The target is large ribosomal subunit protein uL24 from a Legionellales bacterium. The site lies near the C-terminal end of the sequence shown, where strands and loops mix hydrophobic side chains with several lysines and some acidic residues.

Target sequence: MAMNKIQKSDTVVVLAGKEKGKTGVVQKLDGDYAVVEGLNMLTHYVKRDQQRGTEGALKKMEAPIHLSNLAYYDTKEKKPVKIGFKVLSDGAKIRYNKRTKKEVGK

The starting binder is an antibody Fv: VH: EVQLVESGGGLVQPGGSLRLSCAASGFTFSKYTTTWVRQAPGKGLEWVSVISSDGSTYYADSVKGRFTISRHNSKNTLFLQMNSLRAEDTAVYYCARGRYGTIPDVWGQGTTVTVSS VL: DIQMTQSPSSLSASVGDRVTITCRASQSIYDNLNWYQQKPGKAPKLLIFAVYITNTGAPSRFSGSGSGTDFTLTISSLQPEDFATYYCQQGYINNRLTFGQGTKLEIK

Computed backbone of the complex, before any changes:
């Protein structure tokens, strides 16, 4: 449904691929993908733009990582977290660690 | 850090009036529901009044018409104006922040109101 | 208003015991039930909200369960610092709050 398990500013761990086991802070979400600070760095050519005065350049930028390859990461326990959802009486939706029952992301 | 500090308690005669204040800090005061809860000596907790983030007010039946909750958002202060006081209003009065509206999560230390001849 | 009835009113237990305290609402409040701890001379502290969600700083030995009208607070292994009075509280409709009458826990 609409609430994502992973949100901007969460610390996440990569579950698969070349970045497996690495952690980072989510910078943004786009569909089923997240951009995670410092992870999945790819080099690409940024085109010259005469109107802005920018020269063409090779840049390293975080490429998106599919959400299925990320889990919320508890930095104190150093473990991935299974996220539960709960809707409160005022309509607020909260995320919590299913194992510890503690609220996350606040 | 989130803090709430009550003041304005004291001794007052039946029929008298008293205004309690609650100074808030460490959070965006205007975005939260805030509430008054009291506890008579040796008794349990009794909800008194709440003011929602949108300014709506609600009162326990025992105080409705006599007490008025209000706030100054720019001064981060919650108030409880208590009129027509009765002996049964004797209690420690707490203010609390309402997390998610209806969950008092941070409480002040309380201020004591004694209504006695 | 919704009435909240706690049971027992008081109990004595030894360090290490498993303790349960129950709370019954006069009508369904779904999962809108919170638990507080209050030590003598101190303000209440939120332990658990929304039946089972643990508040920051609450020890892991505290847990909550239930739904609808019947709710339970459990202390899995009682510690000396758990001597206190415990309250349940609901704020389900119209921002009107009600508390249970309290359960005083005494350590043998």
């Amino acid at each position: 449904m609409a609430m994502n398990k992973i949100q901007k500013s969460d610390t996440v761990v990569v579950l698969a691929g070349k970045e497996k086991g690495k952690t980072g802070v989510v910078q943004k979400l786009d569909g089923d993908y997240a951009v995670v600070e410092g992870l999945n760095m790819l080099t690409h050519y940024v085109k010259r733009d005469q109107q802005r005065g920018t020269e063409g350049a090779l840049k390293k930028m975080e490429a998106p990582i599919h959400l299925s390859n990320l889990a919320y990461y508890d930095t104190k326990e150093k473990k991935p977290v299974k996220i539960g959802f709960k809707v409160l009486s005022d309509g607020a939706k909260i995320r919590y660690n299913k194992r510890t029952k503690k609220e996350v992301g606040k | 850090e989130v803090q709430l500090v009550e003041s304005g308690g004291g001794l007052v005669q039946p029929g008298g009036s008293l205004r309690l204040s609650c100074a808030a800090s460490g959070f965006t005061f205007s975005k939260y529901t805030t509430t008054w809860v009291r506890q008579a000596p040796g008794k349990g907790l009794e909800w008194v009044s709440v003011i929602s983030s949108d300014g709506s007010t609600y009162y326990a039946d025992s105080v409705k018409g006599r007490f008025t909750i209000s706030r100054h958002n720019s001064k981060n202060t919650l108030f409880l104006q208590m009129n027509s006081l009765r002996a049964e209003d004797t209690a420690v009065y707490y203010c609390a922040r309402g997390r998610y509206g209806t969950i008092p999560d941070v409480w002040g230390q309380g201020t004591t109101v004694t209504v006695s001849s | 208003d919704i009435q909240m009835t706690q049971s027992p009113s008081s109990l004595s237990a030894s360090v290490g015991d498993r303790v349960t305290i129950t709370c019954r609402a006069s009508q369904s409040i779904y999962d809108n039930l919170n638990w507080y701890q209050q030590k003598p001379g101190k303000a209440p502290k939120l332990l658990i909200f929304a039946v089972y969600i643990t508040n920051t700083g609450a020890p892991s030995r505290f847990s909550g369960s239930g739904s609808g009208t019947d709710f339970t607070l459990t202390i899995s292994s009682l510690q000396p610092e758990d001597f206190a009075t415990y309250y349940c509280q609901q704020g389900y409709i119209n921002n009107r709050l009600t508390f249970g009458q309290g359960t005083k826990l005494e350590i043998k």

Numbering runs sequentially along each chain. All structures and binding effects here come from computation rather than measurement.

At the start, heavy Tyr100 lies against target Leu88, Ala92 and Ile94, while light CDR-L2 covers target Lys86, Tyr96 and the Lys101 to Glu103 stretch. Salt bridges join heavy Arg99 to target Glu103 and light Asp31 to target Lys86. Each candidate is made from the best design so far, the parent, and compared with it.

## Candidate 1: light T54E

Light T54E leaves predicted affinity about the same. This CDR-L2 position keeps its backbone hydrogen bond to target Lys101, and glutamate adds a salt bridge to Lys102. Light Ala58 loses its backbone hydrogen bond to that same lysine, so gain and loss may cancel. The change is not kept.

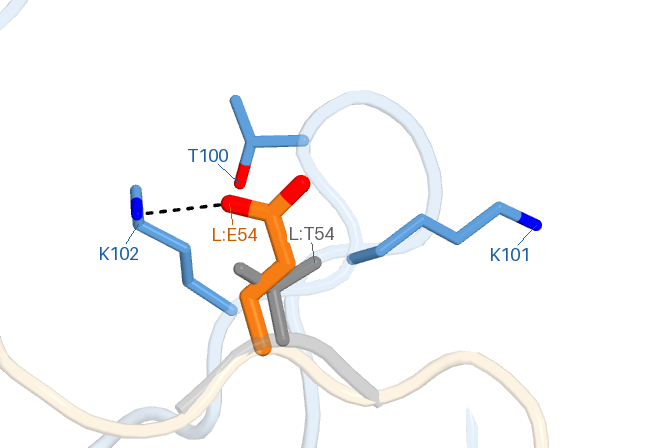
Light T54E near target Thr100, Lys101 and Lys102, with the old side chain gray, the new one orange and target residues blue. Dashes in these pictures mark polar contacts in a single prediction; only those that persist from model to model count as bonds in the text.

## Candidate 2: light Y52F

Light Y52F is computed to be favorable and becomes the parent. Phenylalanine meets target Lys86, Tyr96 and Lys101 just as tyrosine does, suggesting that the ring does the work and the hydroxyl is dispensable. Nearby, target Lys102 switches its hydrogen bond from light Ala58 to light Thr54.

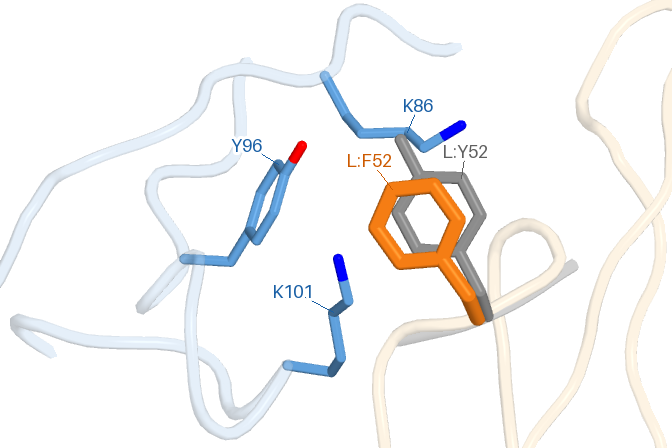
Light Y52F with target Lys86, Tyr96 and Lys101.

## Candidate 3: light T54I

With light T54I the modelled interaction is essentially unchanged, and the parent stays. Isoleucine keeps the backbone bond but trades threonine's hydrogen bond to target Lys102 for packing against Lys101 and Lys102. Elsewhere, light Asn55 gains a hydrogen bond to target Lys106, while light Asn32 loses one to the backbone of target Ser89.

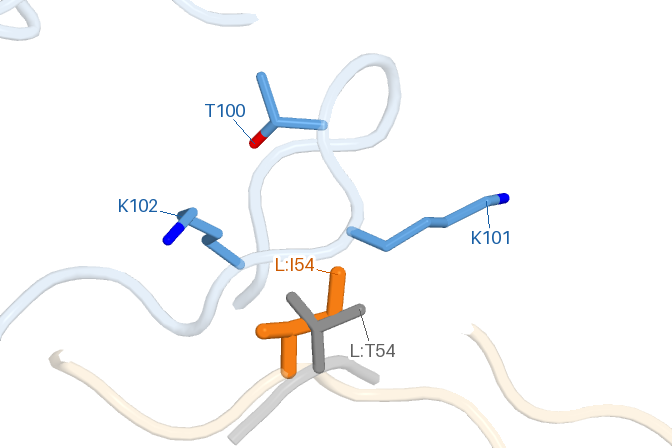
Light T54I beside target Thr100, Lys101 and Lys102.

## Candidate 4: heavy I103L, light D31L/F49L/A50G

Heavy I103L with light D31L/F49L/A50G is strongly disfavored by the calculation and is dropped. No reliable pose emerges, so only the old contacts can be read. In the parent, light Asp31 and Ala50 hold target Lys86, light framework residue Phe49 covers target Ile94 and Glu103, and heavy Ile103 grazes target Leu88. Removing a charge partner and an aromatic ring is plausibly costly, but no single change can be blamed.

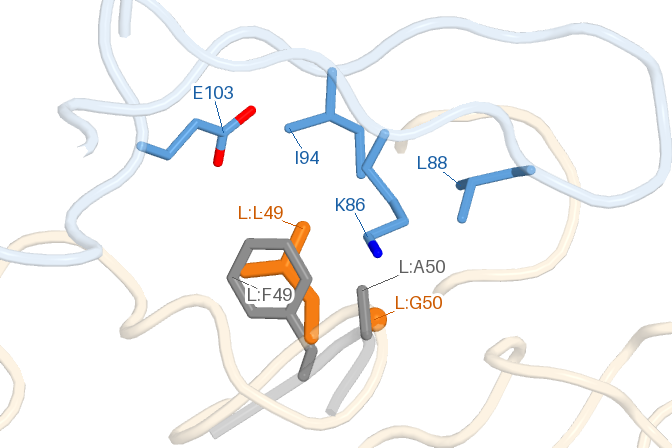
Light F49L/A50G with target Lys86, Leu88, Ile94 and Glu103.

## Candidate 5: heavy D54G/Y100H

Heavy D54G/Y100H is computed to be neutral and is not retained. Heavy position 54, in CDR-H2, has no lasting contact either way. In CDR-H3, histidine keeps tyrosine's contacts with target Ala92 and Ile94 and its hydrogen bond to Glu103, but stops packing against Leu88 and Glu103. A smaller polar ring seems acceptable here.

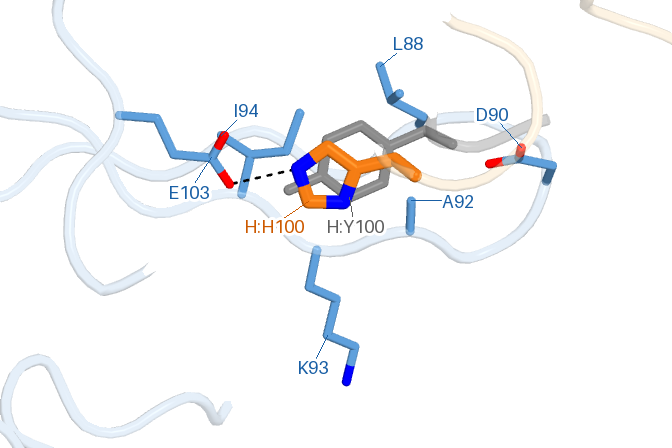
Heavy Y100H among target Leu88, Ala92, Ile94 and Glu103.

## Candidate 6: heavy Y100R, light F49D

The modelled interface deteriorates sharply with heavy Y100R and light F49D, so the parent stands. This candidate cannot be placed on the target with confidence. Both changes replace a ring touching target Ile94 with a charged group, and light Asp49 could also repel target Glu103, though these reasons are inferred from the parent.

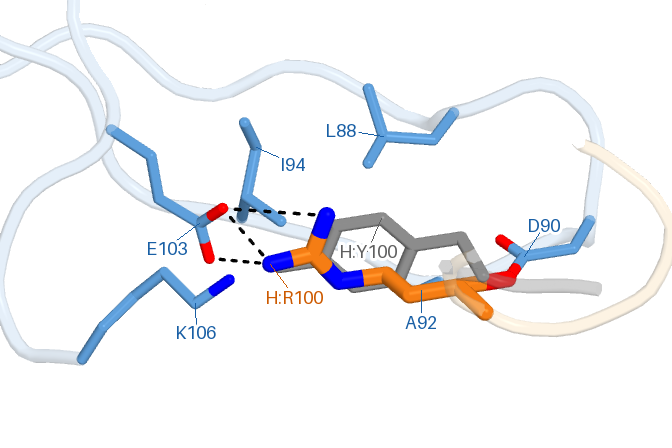
Heavy Y100R with target Leu88, Ala92, Ile94 and Glu103.

## Candidate 7: heavy Y100T, light D31I

Heavy Y100T with light D31I is expected to reduce affinity greatly and is discarded. Threonine still touches target Leu88 and Ala92 but no longer reaches Ile94 or Glu103. Isoleucine rests against target Lys86 but cannot form aspartate's salt bridge. Light Ile53 also loses contact with that lysine, and light Thr54 its hydrogen bond to target Lys102. Either change, or both, could be responsible.

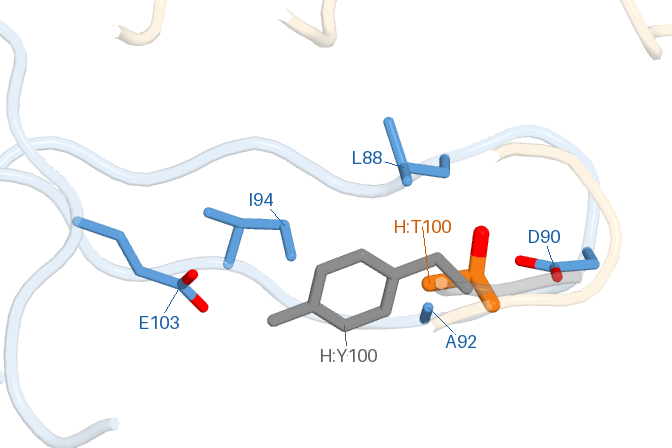
Heavy Y100T near target Leu88, Ala92, Ile94 and Glu103.

## Candidate 8: heavy Y100H/G101T, light T54I/N55S

With heavy Y100H/G101T and light T54I/N55S the modelled interface improves, and all four carry forward. Heavy His100 keeps only the contacts with target Leu88 and Ala92, and heavy Thr101 brushes target Asp90, which glycine does not. Light Ile54 lies along target Lys101 and Lys102, whose long aliphatic stems can accept a nonpolar neighbor, and its backbone now bonds to Glu103 as well as Lys101.

Light Ser55 gives up asparagine's faint contact with target Lys102, light Ala58 regains its bond there, and some light-chain contacts with target Ser89 disappear. Neither Y100H nor T54I brings a gain in earlier candidates, so the benefit may come from the other changes or from the combination.

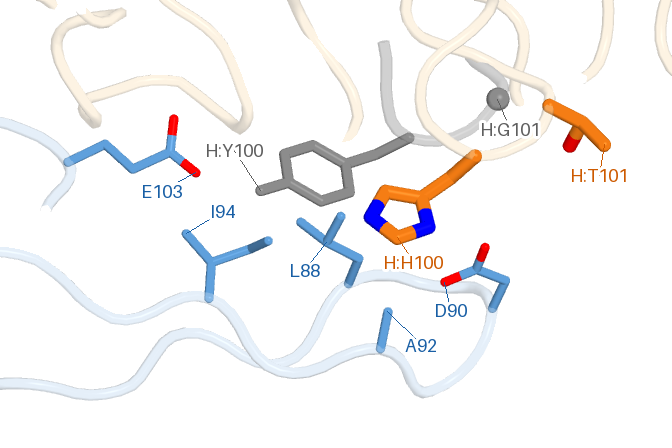
Heavy Y100H/G101T with target Leu88, Asp90 and Ala92.

## Candidate 9: heavy S52N, light I53V

Heavy S52N with light I53V makes little difference to the calculation, and neither is kept. Heavy position 52 stays off the target. Valine preserves isoleucine's contacts with target Lys86, Ile94, Tyr96 and Glu103, as suits a similar branched, nonpolar side chain.

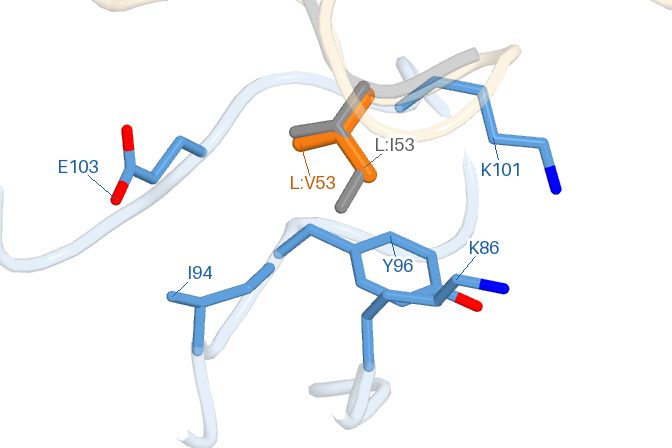
Light I53V among target Lys86, Ile94, Tyr96 and Glu103.

## Candidate 10: light V51T/I53V

Predicted affinity holds level with light V51T/I53V, leaving the parent in place. Light position 51 makes no stable contact as either residue. Valine at 53 misses target Tyr96 this time, and light Asn32 loses its hydrogen bond to target Ser89, while light Phe49 reaches target Leu88. The shifts appear to balance.

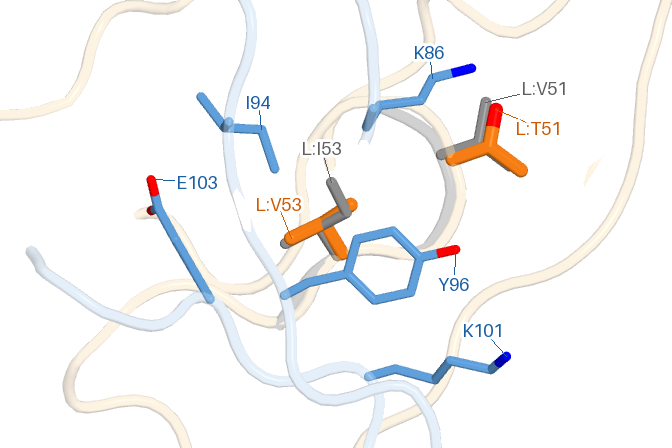
Light V51T/I53V with target Lys86, Ile94, Tyr96 and Glu103.

## Candidate 11: heavy S52F/H100Y/T102N, light I54L

The modelled interaction gets weaker with heavy S52F/H100Y/T102N and light I54L, which are dropped. Heavy Tyr100 recovers target Ile94 and the hydrogen bond to Glu103, heavy Thr101 bonds to target Asp90, and heavy positions 52 and 102 stay out of contact. Light Leu54, however, loses the backbone bond to target Glu103 and the packing against Lys101. That loss may outweigh the gains, although it is not tested alone.

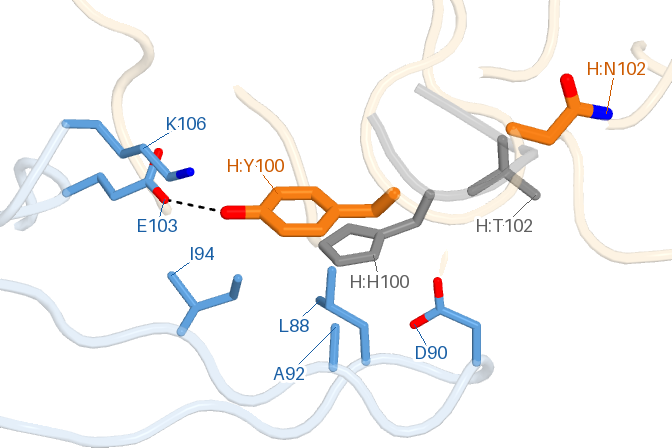
Heavy H100Y/T102N with target Leu88, Asp90, Ile94 and Glu103.

## Candidate 12: light D31Y/I54E

Light D31Y/I54E is computed to be highly unfavorable and is set aside. Tyrosine touches target Lys86 and Val87 and bonds to the Val87 backbone, but the salt bridge is gone and light Ala50 loses the lysine too. Glutamate pairs with target Lys102 at the expense of isoleucine's packing and backbone bond to Glu103. New hydrogen bonds elsewhere apparently do not compensate.

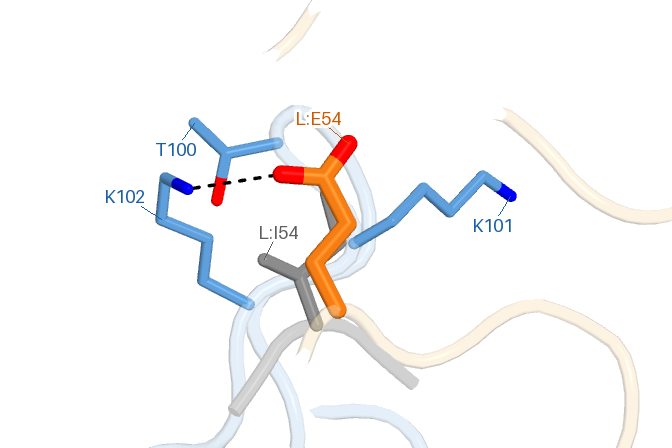
Light I54E beside target Thr100, Lys101 and Lys102.

## Candidate 13: heavy T102N/P104F

Heavy T102N/P104F is expected to enhance affinity and becomes the parent. Neither CDR-H3 position contacts the target steadily, before or after, but heavy Thr101 and light Tyr92 now settle against target Ser89. Replacing proline may let the loop adjust, though direct contacts do not explain the gain and the two changes cannot be separated.

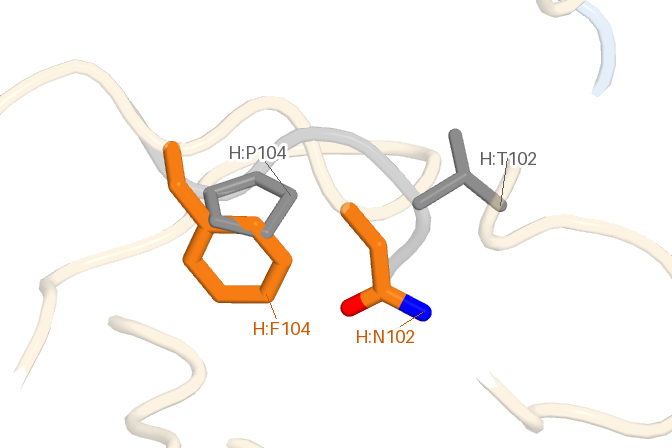
Heavy T102N/P104F, with no target residue close enough to draw.

## Candidate 14: heavy T33S

The calculation is indifferent to heavy T33S, so threonine stays. This CDR-H1 position has no persistent target contact with or without the methyl group.

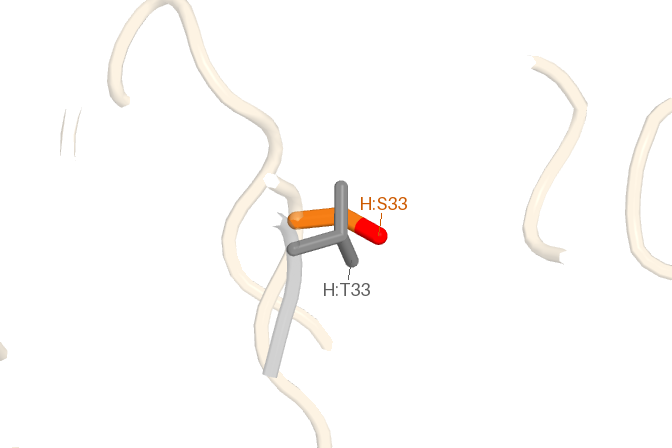
Heavy T33S, with no target residue near enough to show.

## Candidate 15: light I53R

Light I53R is heavily disfavored by the calculation and is not kept. The parent's isoleucine nestles among target Lys86, Ile94, Tyr96 and Glu103, whereas arginine yields no trustworthy pose. A long cationic side chain probably fits poorly on this hydrophobic patch flanked by lysines.

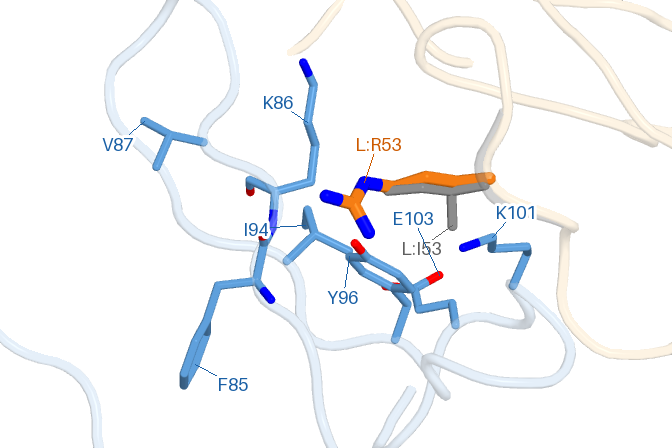
Light I53R laid onto the parent's pose, with target Lys86, Ile94, Tyr96 and Glu103.

## Candidate 16: light I53V

On its own, light I53V leaves the modelled interaction about as strong, and the parent remains. Valine keeps target Lys86 and Glu103 but loses Ile94 and Tyr96. Its contacts vary between candidates, yet losing one carbon seems consistently tolerable.

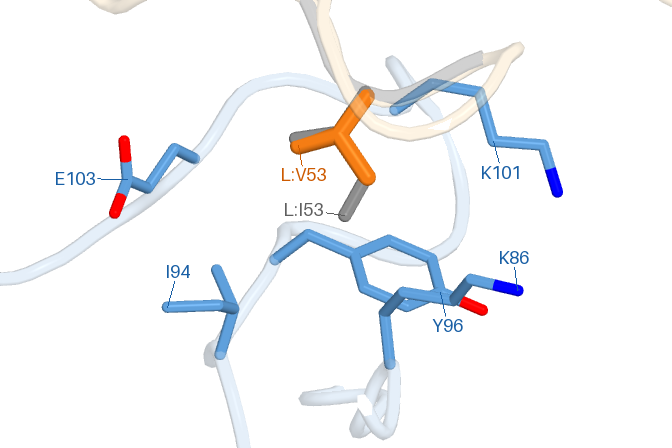
Light I53V near target Lys86, Ile94, Tyr96 and Glu103.

## Candidate 17: light I53A

With light I53A the modelled interaction gets much weaker, so isoleucine stays. Alanine only grazes target Ile94 and Lys101, giving up the close fit against Lys86, Ile94, Tyr96 and Glu103. Taken with valine and arginine, this suggests the position needs nonpolar bulk beyond a methyl group.

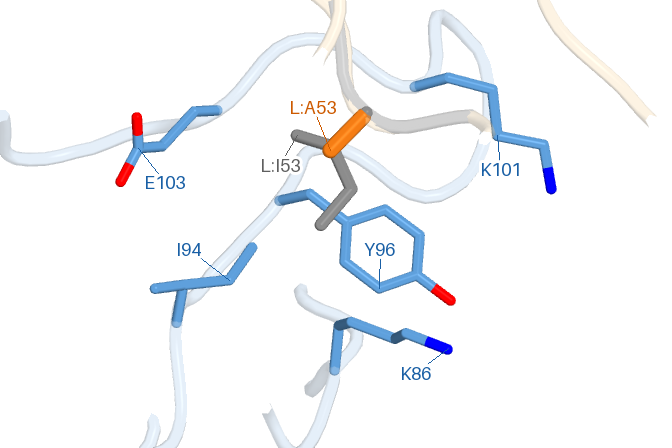
Light I53A with target Lys86, Ile94, Tyr96 and Lys101.

## Candidate 18: heavy S52N, light L97I

Heavy S52N with light L97I has no appreciable computed effect and is not adopted. These CDR-H2 and CDR-L3 positions do not engage the target steadily in either form.

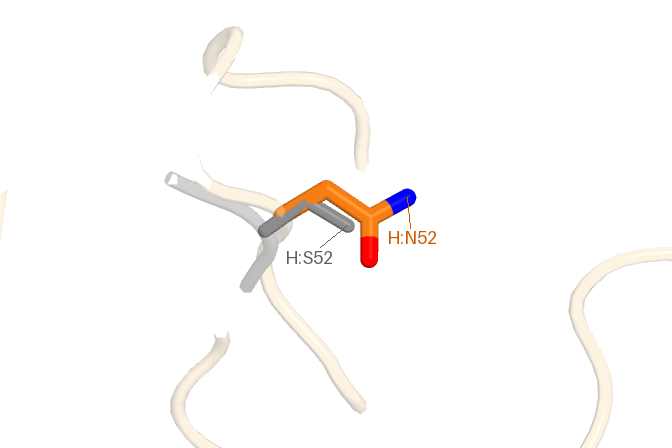
Heavy S52N, with no target residue within drawing range.

## What the predictions favor

The best design is candidate 13, carrying heavy Y100H/G101T/T102N/P104F and light Y52F/T54I/N55S. The calculation favors it greatly over the start, with moderate confidence in its interface.

Final sequence: VH: EVQLVESGGGLVQPGGSLRLSCAASGFTFSKYTTTWVRQAPGKGLEWVSVISSDGSTYYADSVKGRFTISRHNSKNTLFLQMNSLRAEDTAVYYCARGRHTNIFDVWGQGTTVTVSS VL: DIQMTQSPSSLSASVGDRVTITCRASQSIYDNLNWYQQKPGKAPKLLIFAVFIISTGAPSRFSGSGSGTDFTLTISSLQPEDFATYYCQQGYINNRLTFGQGTKLEIK

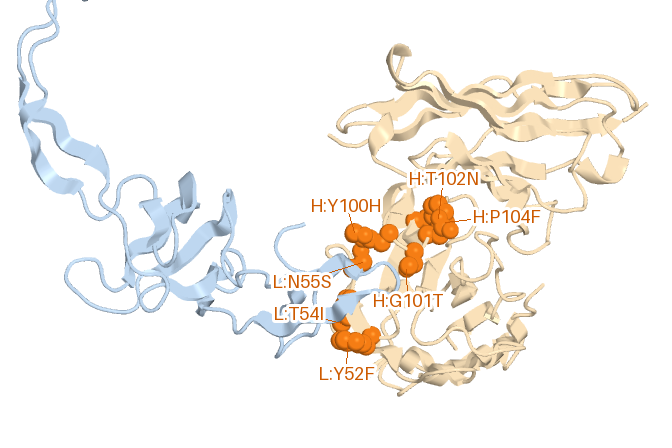
The whole final complex, with the target pale blue, the binder pale orange and side chains that differ from the start as orange spheres.

The predictions favor a largely nonpolar CDR-L2 against this lysine-rich site. The clearest evidence is for phenylalanine over tyrosine at light 52, and for isoleucine or valine at light 53, facing target Lys86, Ile94, Tyr96 and Glu103. Light 54 pairs its backbone with the target and accepts several side chains, with isoleucine present in the best combination.

Around that core, the favored designs keep light Phe49 over target Ile94, light Asp31 opposite target Lys86, and heavy Arg99 opposite target Glu103. A ring at heavy 100, histidine or tyrosine, covers target Leu88 and Ala92. In the final design, heavy His100 also hydrogen-bonds to target Asp90, and heavy Thr101 lies against target Ser89 and Asp90.

The predictions argue directly against alanine or arginine at light 53. They also discourage losing the acid at light 31 or the rings at light 49 and heavy 100, though that evidence comes only from combined changes. An extra salt bridge to target Lys102 brings no predicted gain by itself.